# Reading a nanobody interface on a DUF3173 family protein, one replacement at a time

The target is a DUF3173 family protein from *Lactobacillus*.

Target sequence: MKKEFVDYNDLRKLGFGENQARRIIRITKQTLVKAGYGFYNGRRVGLVPYTAVCKILALPDKEGDRNANN

Starting nanobody, numbered straight through from its first residue: EVQLVESGGGLVQPGGSLRLSCAASGVTSSNSAMGWFRQAPGKGREFVATHLRTSTIDRTNYADSVKGRFTISRDNAGNSVYLQMNSLRAEDTAVYYCLFLQLSLGGSFGIEEYWGQGTQVTVSS

Predicted structure:
């Protein structure tokens, strides 16, 4: 099954350290709040969209096809 | 069909070494993570080591309990991952599971998660 939302544990599975995984979640939530998604301002919100995390990590839009940018 | 096959487990004395291997088939190895988790009797699976590779990321990470003793590596094709385990301790006794995470980019975004069958590592006098 393909996960479209990710949490701290998913980031740990990807190999991010404890502090890194927490920071990625925090930054992703902050970015979503700034974009108008106030749901993510909750301290208990631990799931974030995979696509939002990809933007934070500067992953390409397609596999190996172009440089990362906005 | 994705399949992961672990090998290299066994019985070893404290201070000894083992090398685990995991071969993946049916995968696209670009934009993927491969790694190792372990499960001791009566406990949940715990993180050991992961190698993440994308077009912009190439990194490894280790659990604090294994840093300096274990080394993860991945072959050039990226379909096989290895765990060199040195200075083994009784606390390392567990079933070691290979993990493959496919990072889907573009179109249908998401993470696909695949696990191997496990290989037993026993560290005992």
């Amino acid at each position: 099954m393909k996960k479209e939302f990710v949490d701290y544990n998913d980031l740990r599975k990807l190999g991010f350290g404890e502090n890194q995984a927490r920071r990625i979640i925090r930054i992703t939530k902050q970015t979503l709040v700034k974009a108008g998604y106030g749901f993510y301002n909750g301290r208990r919100v631990g799931l974030v969209p995979y696509t939002a995390v990809c933007k934070i990590l500067a992953l390409p839009d397609k596999e190996g096809d172009r440089n990362a940018n906005n | 069909e994705v399949q992961l096959v672990e090998s290299g487990g066994g019985l070893v004395q404290p201070g000894g070494s083992l090398r685990l291997s995991c071969a993946a088939s049916g995968v696209t190895s670009s934009n993927s993570a491969m790694g190792w988790f372990r499960q001791a009797p009566g406990k949940g699976r715990e993180f050991v080591a992961t190698h993440l590779r994308t077009s912009t990321i190439d990194r490894t990470n280790y659990a604090d309990s294994v840093k300096g003793r274990f080394t993860i590596s991945r072959d050039n094709a990226g379909n096989s991952v290895y765990l060199q385990m040195n200075s083994l301790r009784a606390e390392d006794t567990a079933v070691y599971y290979c993990l493959f995470l496919q990072l889907s980019l573009g179109g249908s975004f998401g993470i696909e998660e695949y696990w191997g069958q496990g290989t037993q590592v026993t560290v005992s006098s």

The structures and binding changes described here are all computed by a model; none has been measured.

## 1. G110→S

G110 sits in CDR3, the nanobody's long third loop. Judged against the parent sequence, the G110→S mutant's predicted hold on the target is much looser. The glycine only grazes the target's K2, K3 and Y50, so little direct contact is at stake. The model cannot place S110 with confidence, which leaves no new contacts to read. One plausible reason is that glycine allows the loop a shape that a residue with a side chain does not. The parent sequence stays as it was.

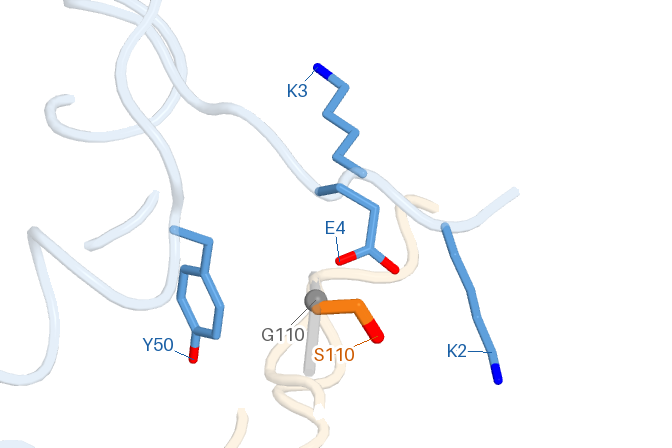
Close-up of G110→S near the target's K2, K3, E4 and Y50, with the old side chain in gray, the new one in orange and the target's residues in blue. Dashes in these pictures mark polar contacts in a single prediction; the text goes by what most predictions agree on, which may be fewer bonds.

## 2. F109→P

F109 is the neighboring CDR3 residue, and its ring rests on the target's Y50 and T51. When proline is introduced here, predicted binding to the target improves. P109 keeps both of those contacts, while two others disappear: the binder's A33 no longer touches the target's L14, and the binder's L105 lets go of L59. The contact list alone therefore doesn't explain the gain. Proline is stiffer than phenylalanine, and may help hold the loop in its binding shape. P109 is carried forward into the parent sequence.

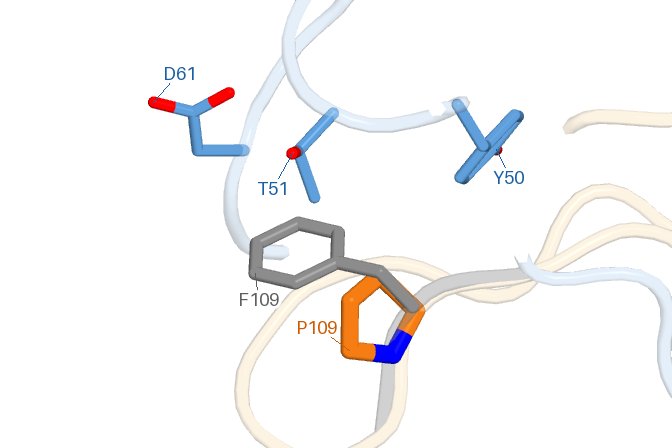
Close-up of F109→P beside the target's Y50, T51 and D61.

## 3. S55→A

S55 lies in CDR2, the second loop, at the edge of the interface near the target's P60. Modeling suggests that, upon S55→A, the binder retains its affinity for the target, with no clear change either way. The small serine has only a glancing contact with P60, and A55 settles against it more firmly. Elsewhere A33 regains the target's L14, while the binder's I57 loses L59. Swapping a hydroxyl for a methyl is a small change, and these shifts may simply offset one another. The parent sequence keeps S55.

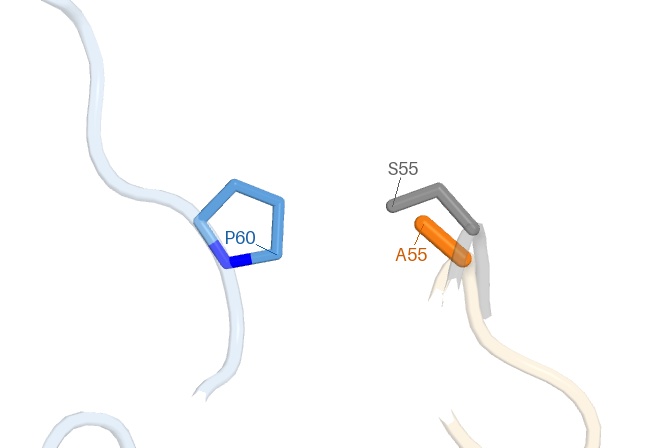
Close-up of S55→A beside the target's P60.

## 4. Q102→L

Q102 is in CDR3, between two leucines that do face the target. Of the two, the parent sequence and the Q102→L mutant, neither is predicted to be the better binder. Q102 has no steady contact with the target, and neither does L102. A side chain that doesn't engage the target has little direct say in binding, which probably accounts for the flat result. The parent sequence keeps Q102.

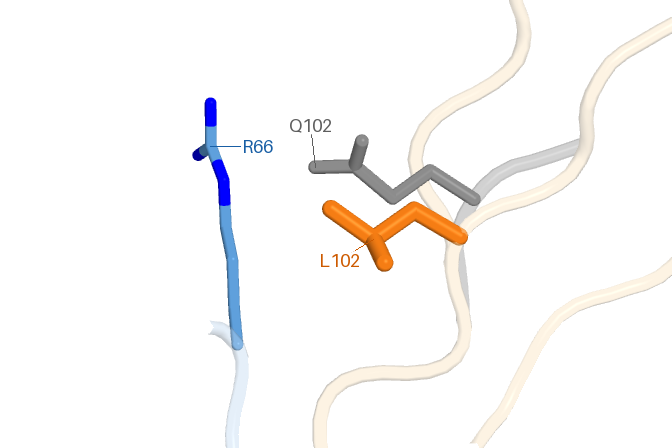
Close-up of Q102→L, with the target's R66 drawn.

## 5. L52→R

L52 is a CDR2 residue whose greasy side chain lies on the target's F16. With L52→R introduced, the predicted affinity of the binder for the target falls. R52 is hardly idle: it still touches F16, adds contact with L14, and its side chain hydrogen-bonds to L14's backbone. But the surroundings shift. The binder's I57 loses L59, R59 loses F16, and L105 trades P60 for C54. A likely reason is that a charged side chain is a poorer match than leucine for the aromatic F16. The parent sequence keeps L52.

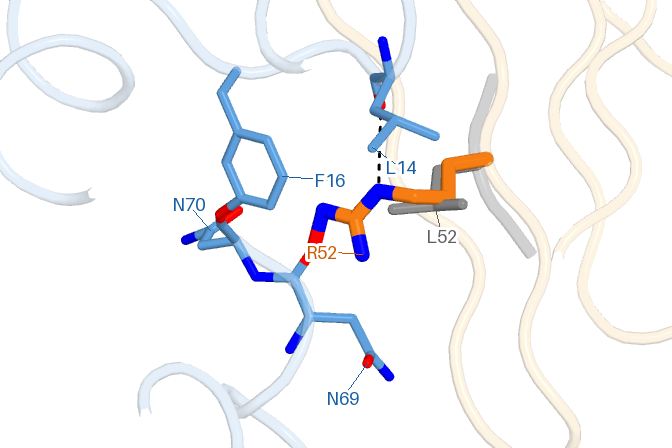
Close-up of L52→R, the old binder laid onto the new pose, with the target's L14, F16, N69 and N70.

## 6. L101→W

L101 is a CDR3 leucine resting on the target's K13 and L14. Judged against the parent sequence, the L101→W mutant's predicted hold on the target is far looser. W101 has no reliable modeled position, so its contacts can't be compared with leucine's. Tryptophan is much bulkier, and the space that suits leucine may not accommodate it. The parent sequence keeps L101.

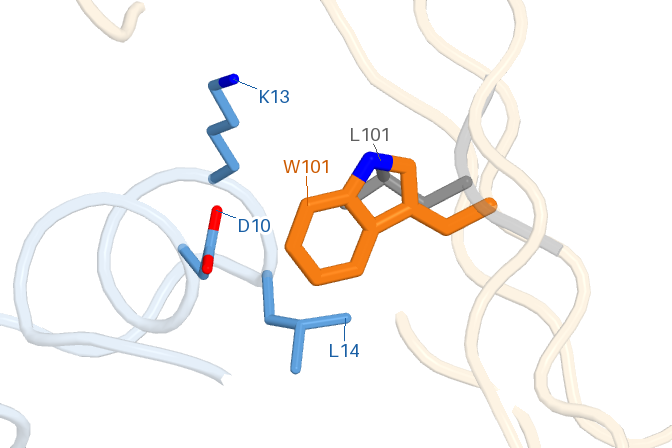
Close-up of L101→W near the target's D10, K13 and L14.

## 7. S108→G

S108, also in CDR3, holds the target's K2 in two ways: one hydrogen bond from its backbone and another from its side chain. When S108→G is introduced into the parent sequence, predicted binding declines sharply. G108 keeps the backbone bond but has no side chain to make the other. The binder's S104 also loses its backbone hydrogen bond to the target's Y50, while P109 gains contact with D61. The missing hydroxyl and glycine's extra flexibility may both contribute, though the contacts don't show how much. The parent sequence keeps S108.

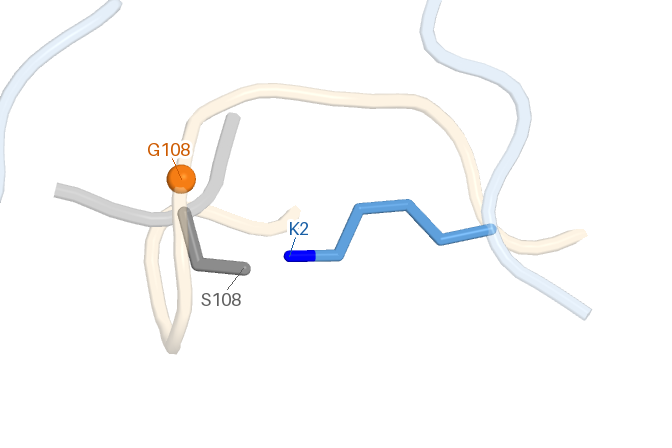
Close-up of S108→G beside the target's K2.

## 8. L101→E

This replacement returns to position 101, where leucine covers the target's K13 and L14. Modeling suggests that, upon L101→E, the binder loses affinity for the target. E101 still touches L14 but no longer rests on K13, and no salt bridge to that lysine appears in its place. Glutamate's charge is probably a poor substitute for leucine's greasy surface against L14. The parent sequence keeps L101.

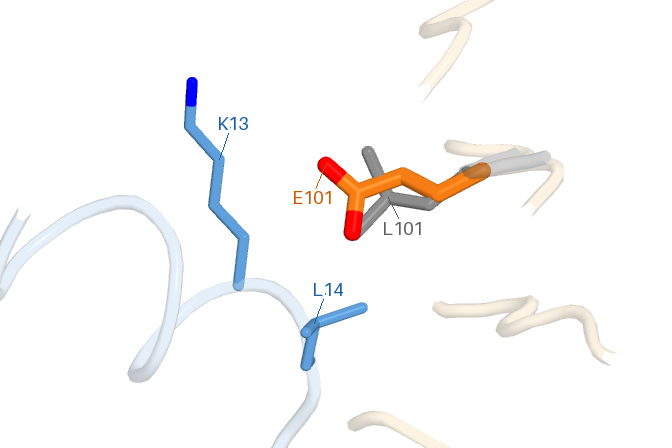
Close-up of L101→E beside the target's K13 and L14.

## 9. I111→Y

I111, near the end of CDR3, pairs backbone to backbone with the target's K3 while its side chain covers V6 and Y50. Of the two, the parent sequence and the I111→Y mutant, the better predicted binder is the parent sequence, by a wide margin. On paper Y111 looks well connected: it keeps all of those contacts, touches K3 and D10 as well, and hydrogen-bonds to D10. Meanwhile the binder's L103 loses the target's L14, and L105 picks up D61. The larger tyrosine may disturb its neighbors, but the contacts don't account for so large a drop. The parent sequence keeps I111.

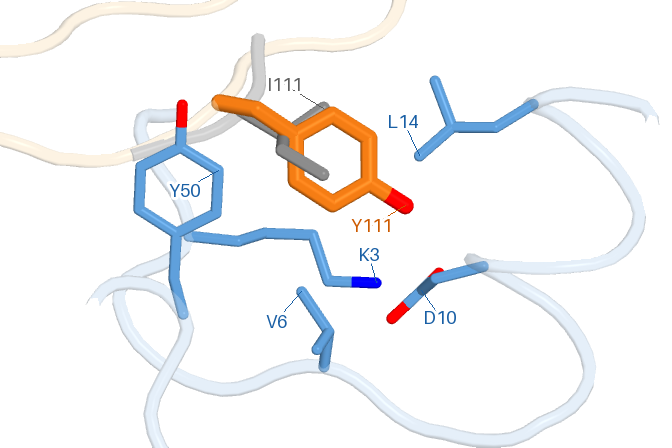
Close-up of I111→Y among the target's K3, V6, D10, L14 and Y50.

## 10. L103→M

L103 is another CDR3 leucine in contact with the target's L14. With L103→M introduced, the predicted affinity of the binder for the target holds about steady. M103 keeps L14 and adds Y50. The binder's A33 also gains L14, while I57 loses L59. Methionine is close to leucine in size and greasiness, which probably explains why so little changes. The parent sequence keeps L103.

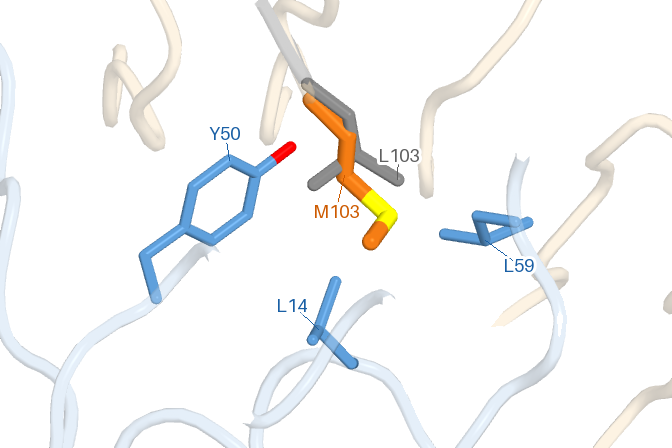
Close-up of L103→M near the target's L14, Y50 and L59.

## 11. G110→Y

Position 110 comes up again, this time with a large aromatic side chain replacing glycine. Judged against the parent sequence, the G110→Y mutant's predicted hold on the target is looser. Y110 does find partners, resting on the target's K2 and E4. In exchange, the binder's I57 loses L59, L103 loses L14, and S104 loses its backbone hydrogen bond to Y50. As with serine at this position, giving up glycine's freedom may cost the loop its preferred shape. The parent sequence keeps G110.

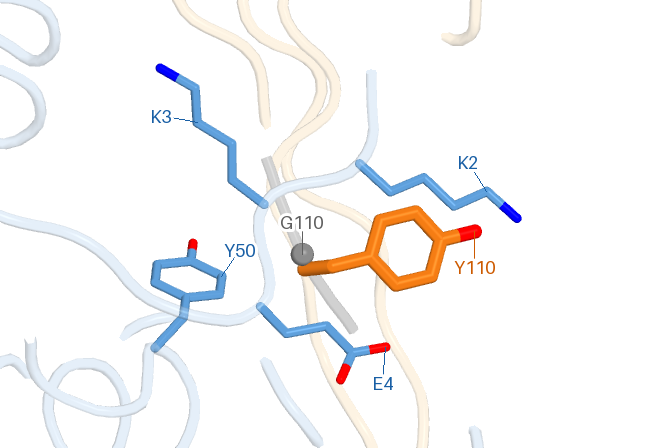
Close-up of G110→Y near the target's K2, K3, E4 and Y50.

## 12. L103→V

Here the leucine that touches the target's L14 becomes the shorter valine. When L103→V is introduced into the parent sequence, predicted binding to the target declines severely. V103 cannot be placed with confidence, so the fate of the L14 contact is unknown. Valine is greasy too, which makes its shorter reach a reasonable suspect, given how easily the longer methionine is tolerated. The parent sequence keeps L103.

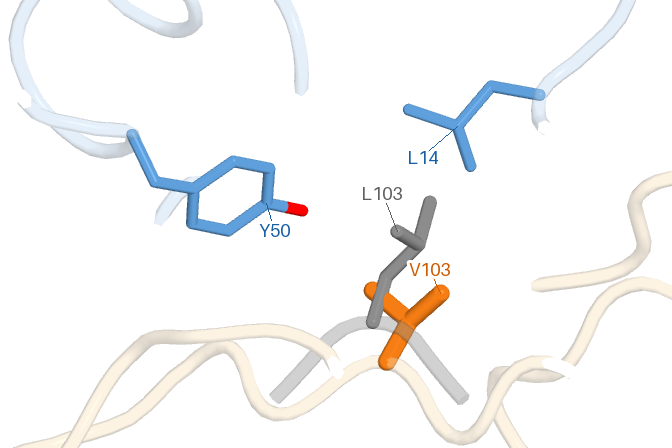
Close-up of L103→V near the target's L14 and Y50.

## 13. S55→A/L105→F/E112→D

Three replacements arrive together: S55→A in CDR2, and L105→F and E112→D in CDR3. Modeling suggests that, with all three, the binder gains affinity for the target. F105 covers the target's C54, L59 and P60, where L105 reaches only P60. D112 still touches K2, as E112 does. A55 has no steady contact, and the binder's I111 loses V6. S55→A alone made no clear difference on this same parent, so the gain probably needs at least one of the other two. The broader greasy surface of F105 is a plausible contributor, but neither CDR3 replacement has been tested alone. All three are carried forward.

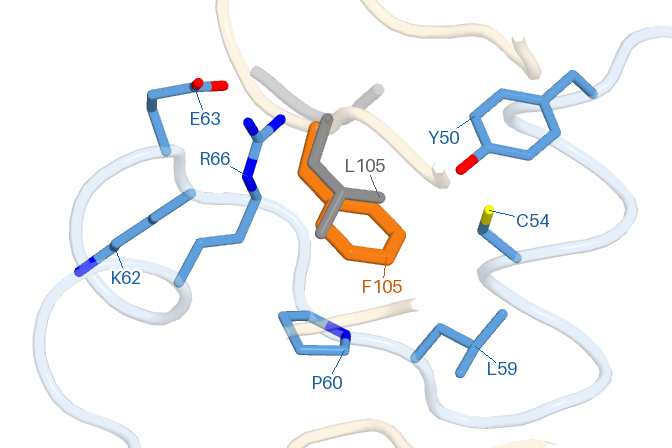
Close-up of L105→F, one of the three replacements, near the target's Y50, C54, L59, P60, K62, E63 and R66.

## 14. F105→S

The new F105 is now replaced by a small, polar serine. Of the two, the parent sequence and the F105→S mutant, the better predicted binder is the parent sequence. S105 gives up C54, L59 and P60. It touches D61 instead, and its side chain hydrogen-bonds to the backbones of the target's K62 and E63. The binder's I111 regains V6, but S108 loses its side-chain bond to K2. The new polar contacts apparently don't repay the lost greasy ones. The parent sequence keeps F105.

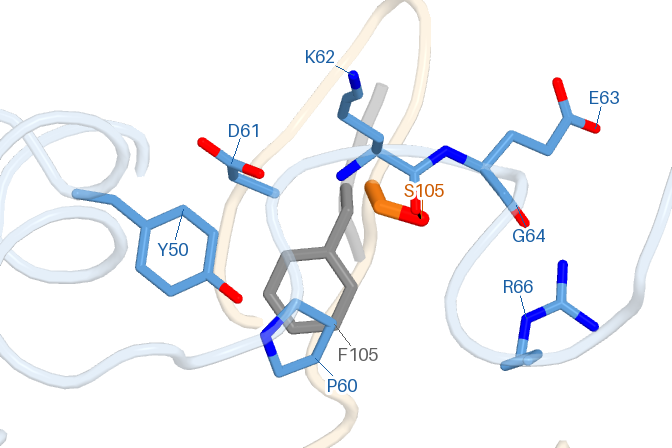
Close-up of F105→S near the target's Y50, P60, D61, K62, E63, G64 and R66.

## 15. G106→L

G106 follows F105 in CDR3 and only brushes the target's D61, K62 and E63. With G106→L introduced, the predicted affinity of the binder for the target rises. L106 itself makes no steady contact. The visible change is in CDR2, where T54 gains a hydrogen bond to the target's D61, and A55 touches D61 and bonds to it through its backbone. S108 loses its side-chain bond to K2. Leucine is less flexible than glycine, so it may help indirectly by steadying the loop. L106 is carried forward.

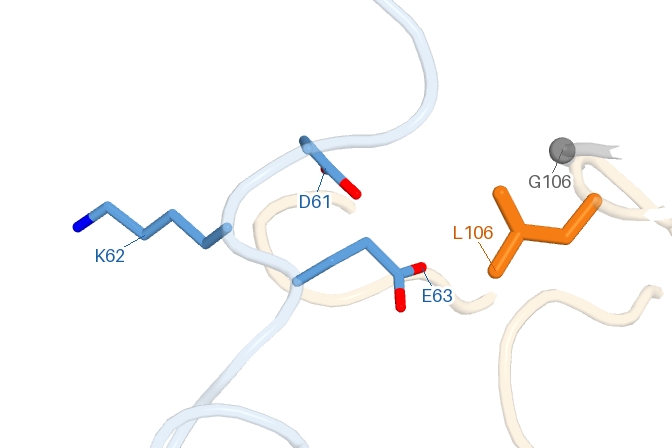
Close-up of G106→L near the target's D61, K62 and E63.

## 16. F105→I

In the current parent sequence, F105 covers the target's Y50, C54, L59 and P60. Judged against that parent, the F105→I mutant's predicted hold on the target is far looser. I105 keeps L59 and P60 and meets D61, but loses Y50 and C54. The CDR2 contacts with D61 from T54 and A55 vanish too, although A55 now touches P60 and L106 reaches D61 and K62. Isoleucine is greasy but lacks the broad, flat ring, which may be why it covers less of this patch. The parent sequence keeps F105.

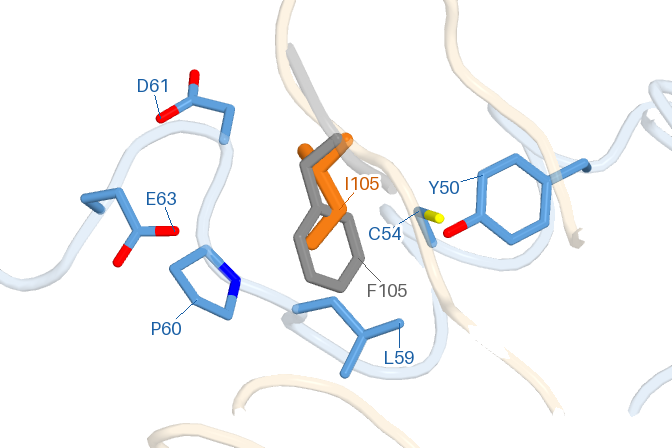
Close-up of F105→I near the target's Y50, C54, L59, P60, D61 and E63.

## 17. F105→Y

Tyrosine keeps the aromatic ring at position 105 and adds a hydroxyl. When F105→Y is introduced into the parent sequence, predicted binding to the target declines steeply. Y105 touches only D61, giving up Y50, C54, L59 and P60. The binder's T54 and A55 again lose their contacts with D61. The added polar group may sit poorly against a mostly greasy patch. The parent sequence keeps F105.

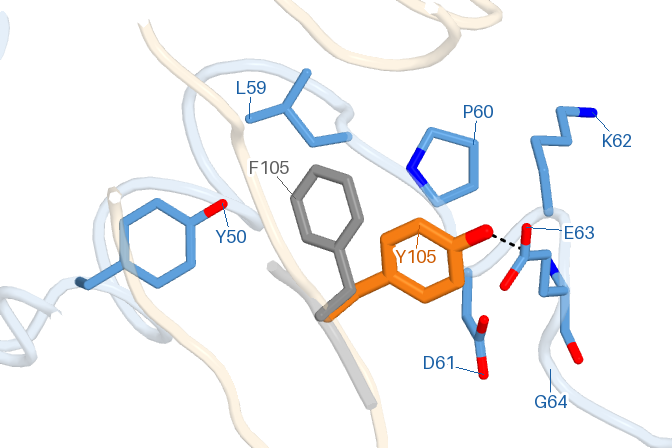
Close-up of F105→Y near the target's Y50, L59, P60, D61, K62, E63 and G64.

## 18. L52→K/A55→I/P109→Q

This mutant changes two CDR2 residues, L52 and A55, and one CDR3 residue, P109. Modeling suggests that, with all three replacements, the binder loses a great deal of affinity for the target. In the parent sequence, L52 rests on the target's F16, A55 engages D61 and K62, and P109 touches Y50 and T51. None of the new side chains has a dependable position, so the loss can't be divided among them. Putting a positive charge at 52 may hurt, as arginine did there, but this mutant doesn't isolate it. The parent sequence stays unchanged.

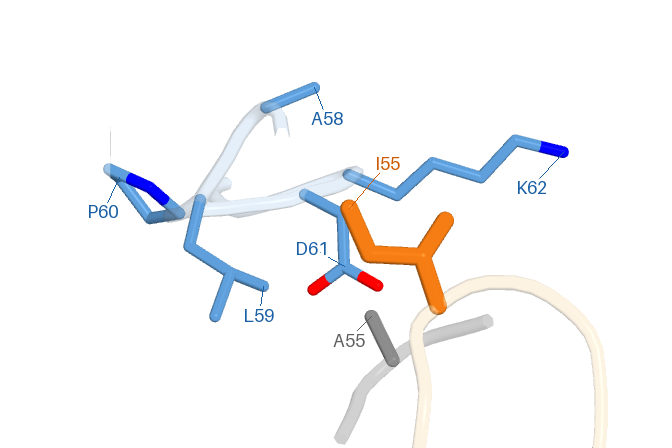
Close-up of A55→I, one of the three replacements, laid onto the earlier design's pose near the target's A58, L59, P60, D61 and K62.

## The best design

The best design is the G106→L mutant, which also carries F109→P, S55→A, L105→F and E112→D. It is predicted to bind far better than the starting nanobody.

Best sequence: EVQLVESGGGLVQPGGSLRLSCAASGVTSSNSAMGWFRQAPGKGREFVATHLRTATIDRTNYADSVKGRFTISRDNAGNSVYLQMNSLRAEDTAVYYCLFLQLSFLGSPGIDEYWGQGTQVTVSS

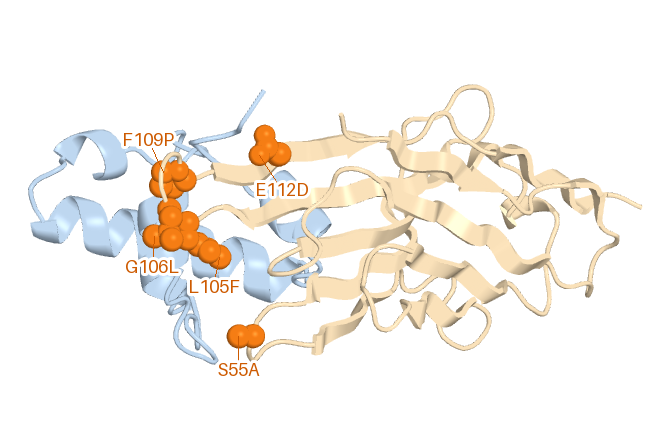
The whole complex, with the target in pale blue, the binder in pale orange, and the side chains that differ from the start as orange spheres.

## What this target wants from a binder

The predictions favor a greasy center with polar and charged contacts around it. Position 105 matters most clearly: phenylalanine covers the target's Y50, C54, L59 and P60, while serine, isoleucine and tyrosine all lose ground. Against L14, position 101 favors leucine over tryptophan or glutamate, and position 103 accepts leucine or methionine but not valine. Position 52 favors leucine on F16, and arginine is a poor trade.

Around that center, the target's lysines offer partners for acidic and polar side chains. In the best design's model, D112 pairs with K2 and E113 with K3 and K13, although E113 also sits near the like-charged D10. The separate value of D112 is untested. S108 is worth keeping over glycine, and I111 over tyrosine. In CDR2, T54, A55 and T56 all engage D61 in the best model.

Loop shape seems to count as well. Glycine is favored at 110, whereas proline at 109 and leucine at 106 help without adding direct contacts of their own. The main things to avoid are charge on the greasy patches, changes of size at the CDR3 leucines, and the assumption that a new hydrogen bond means tighter binding: R52, S105 and Y111 all gain one, and all are predicted to bind less well.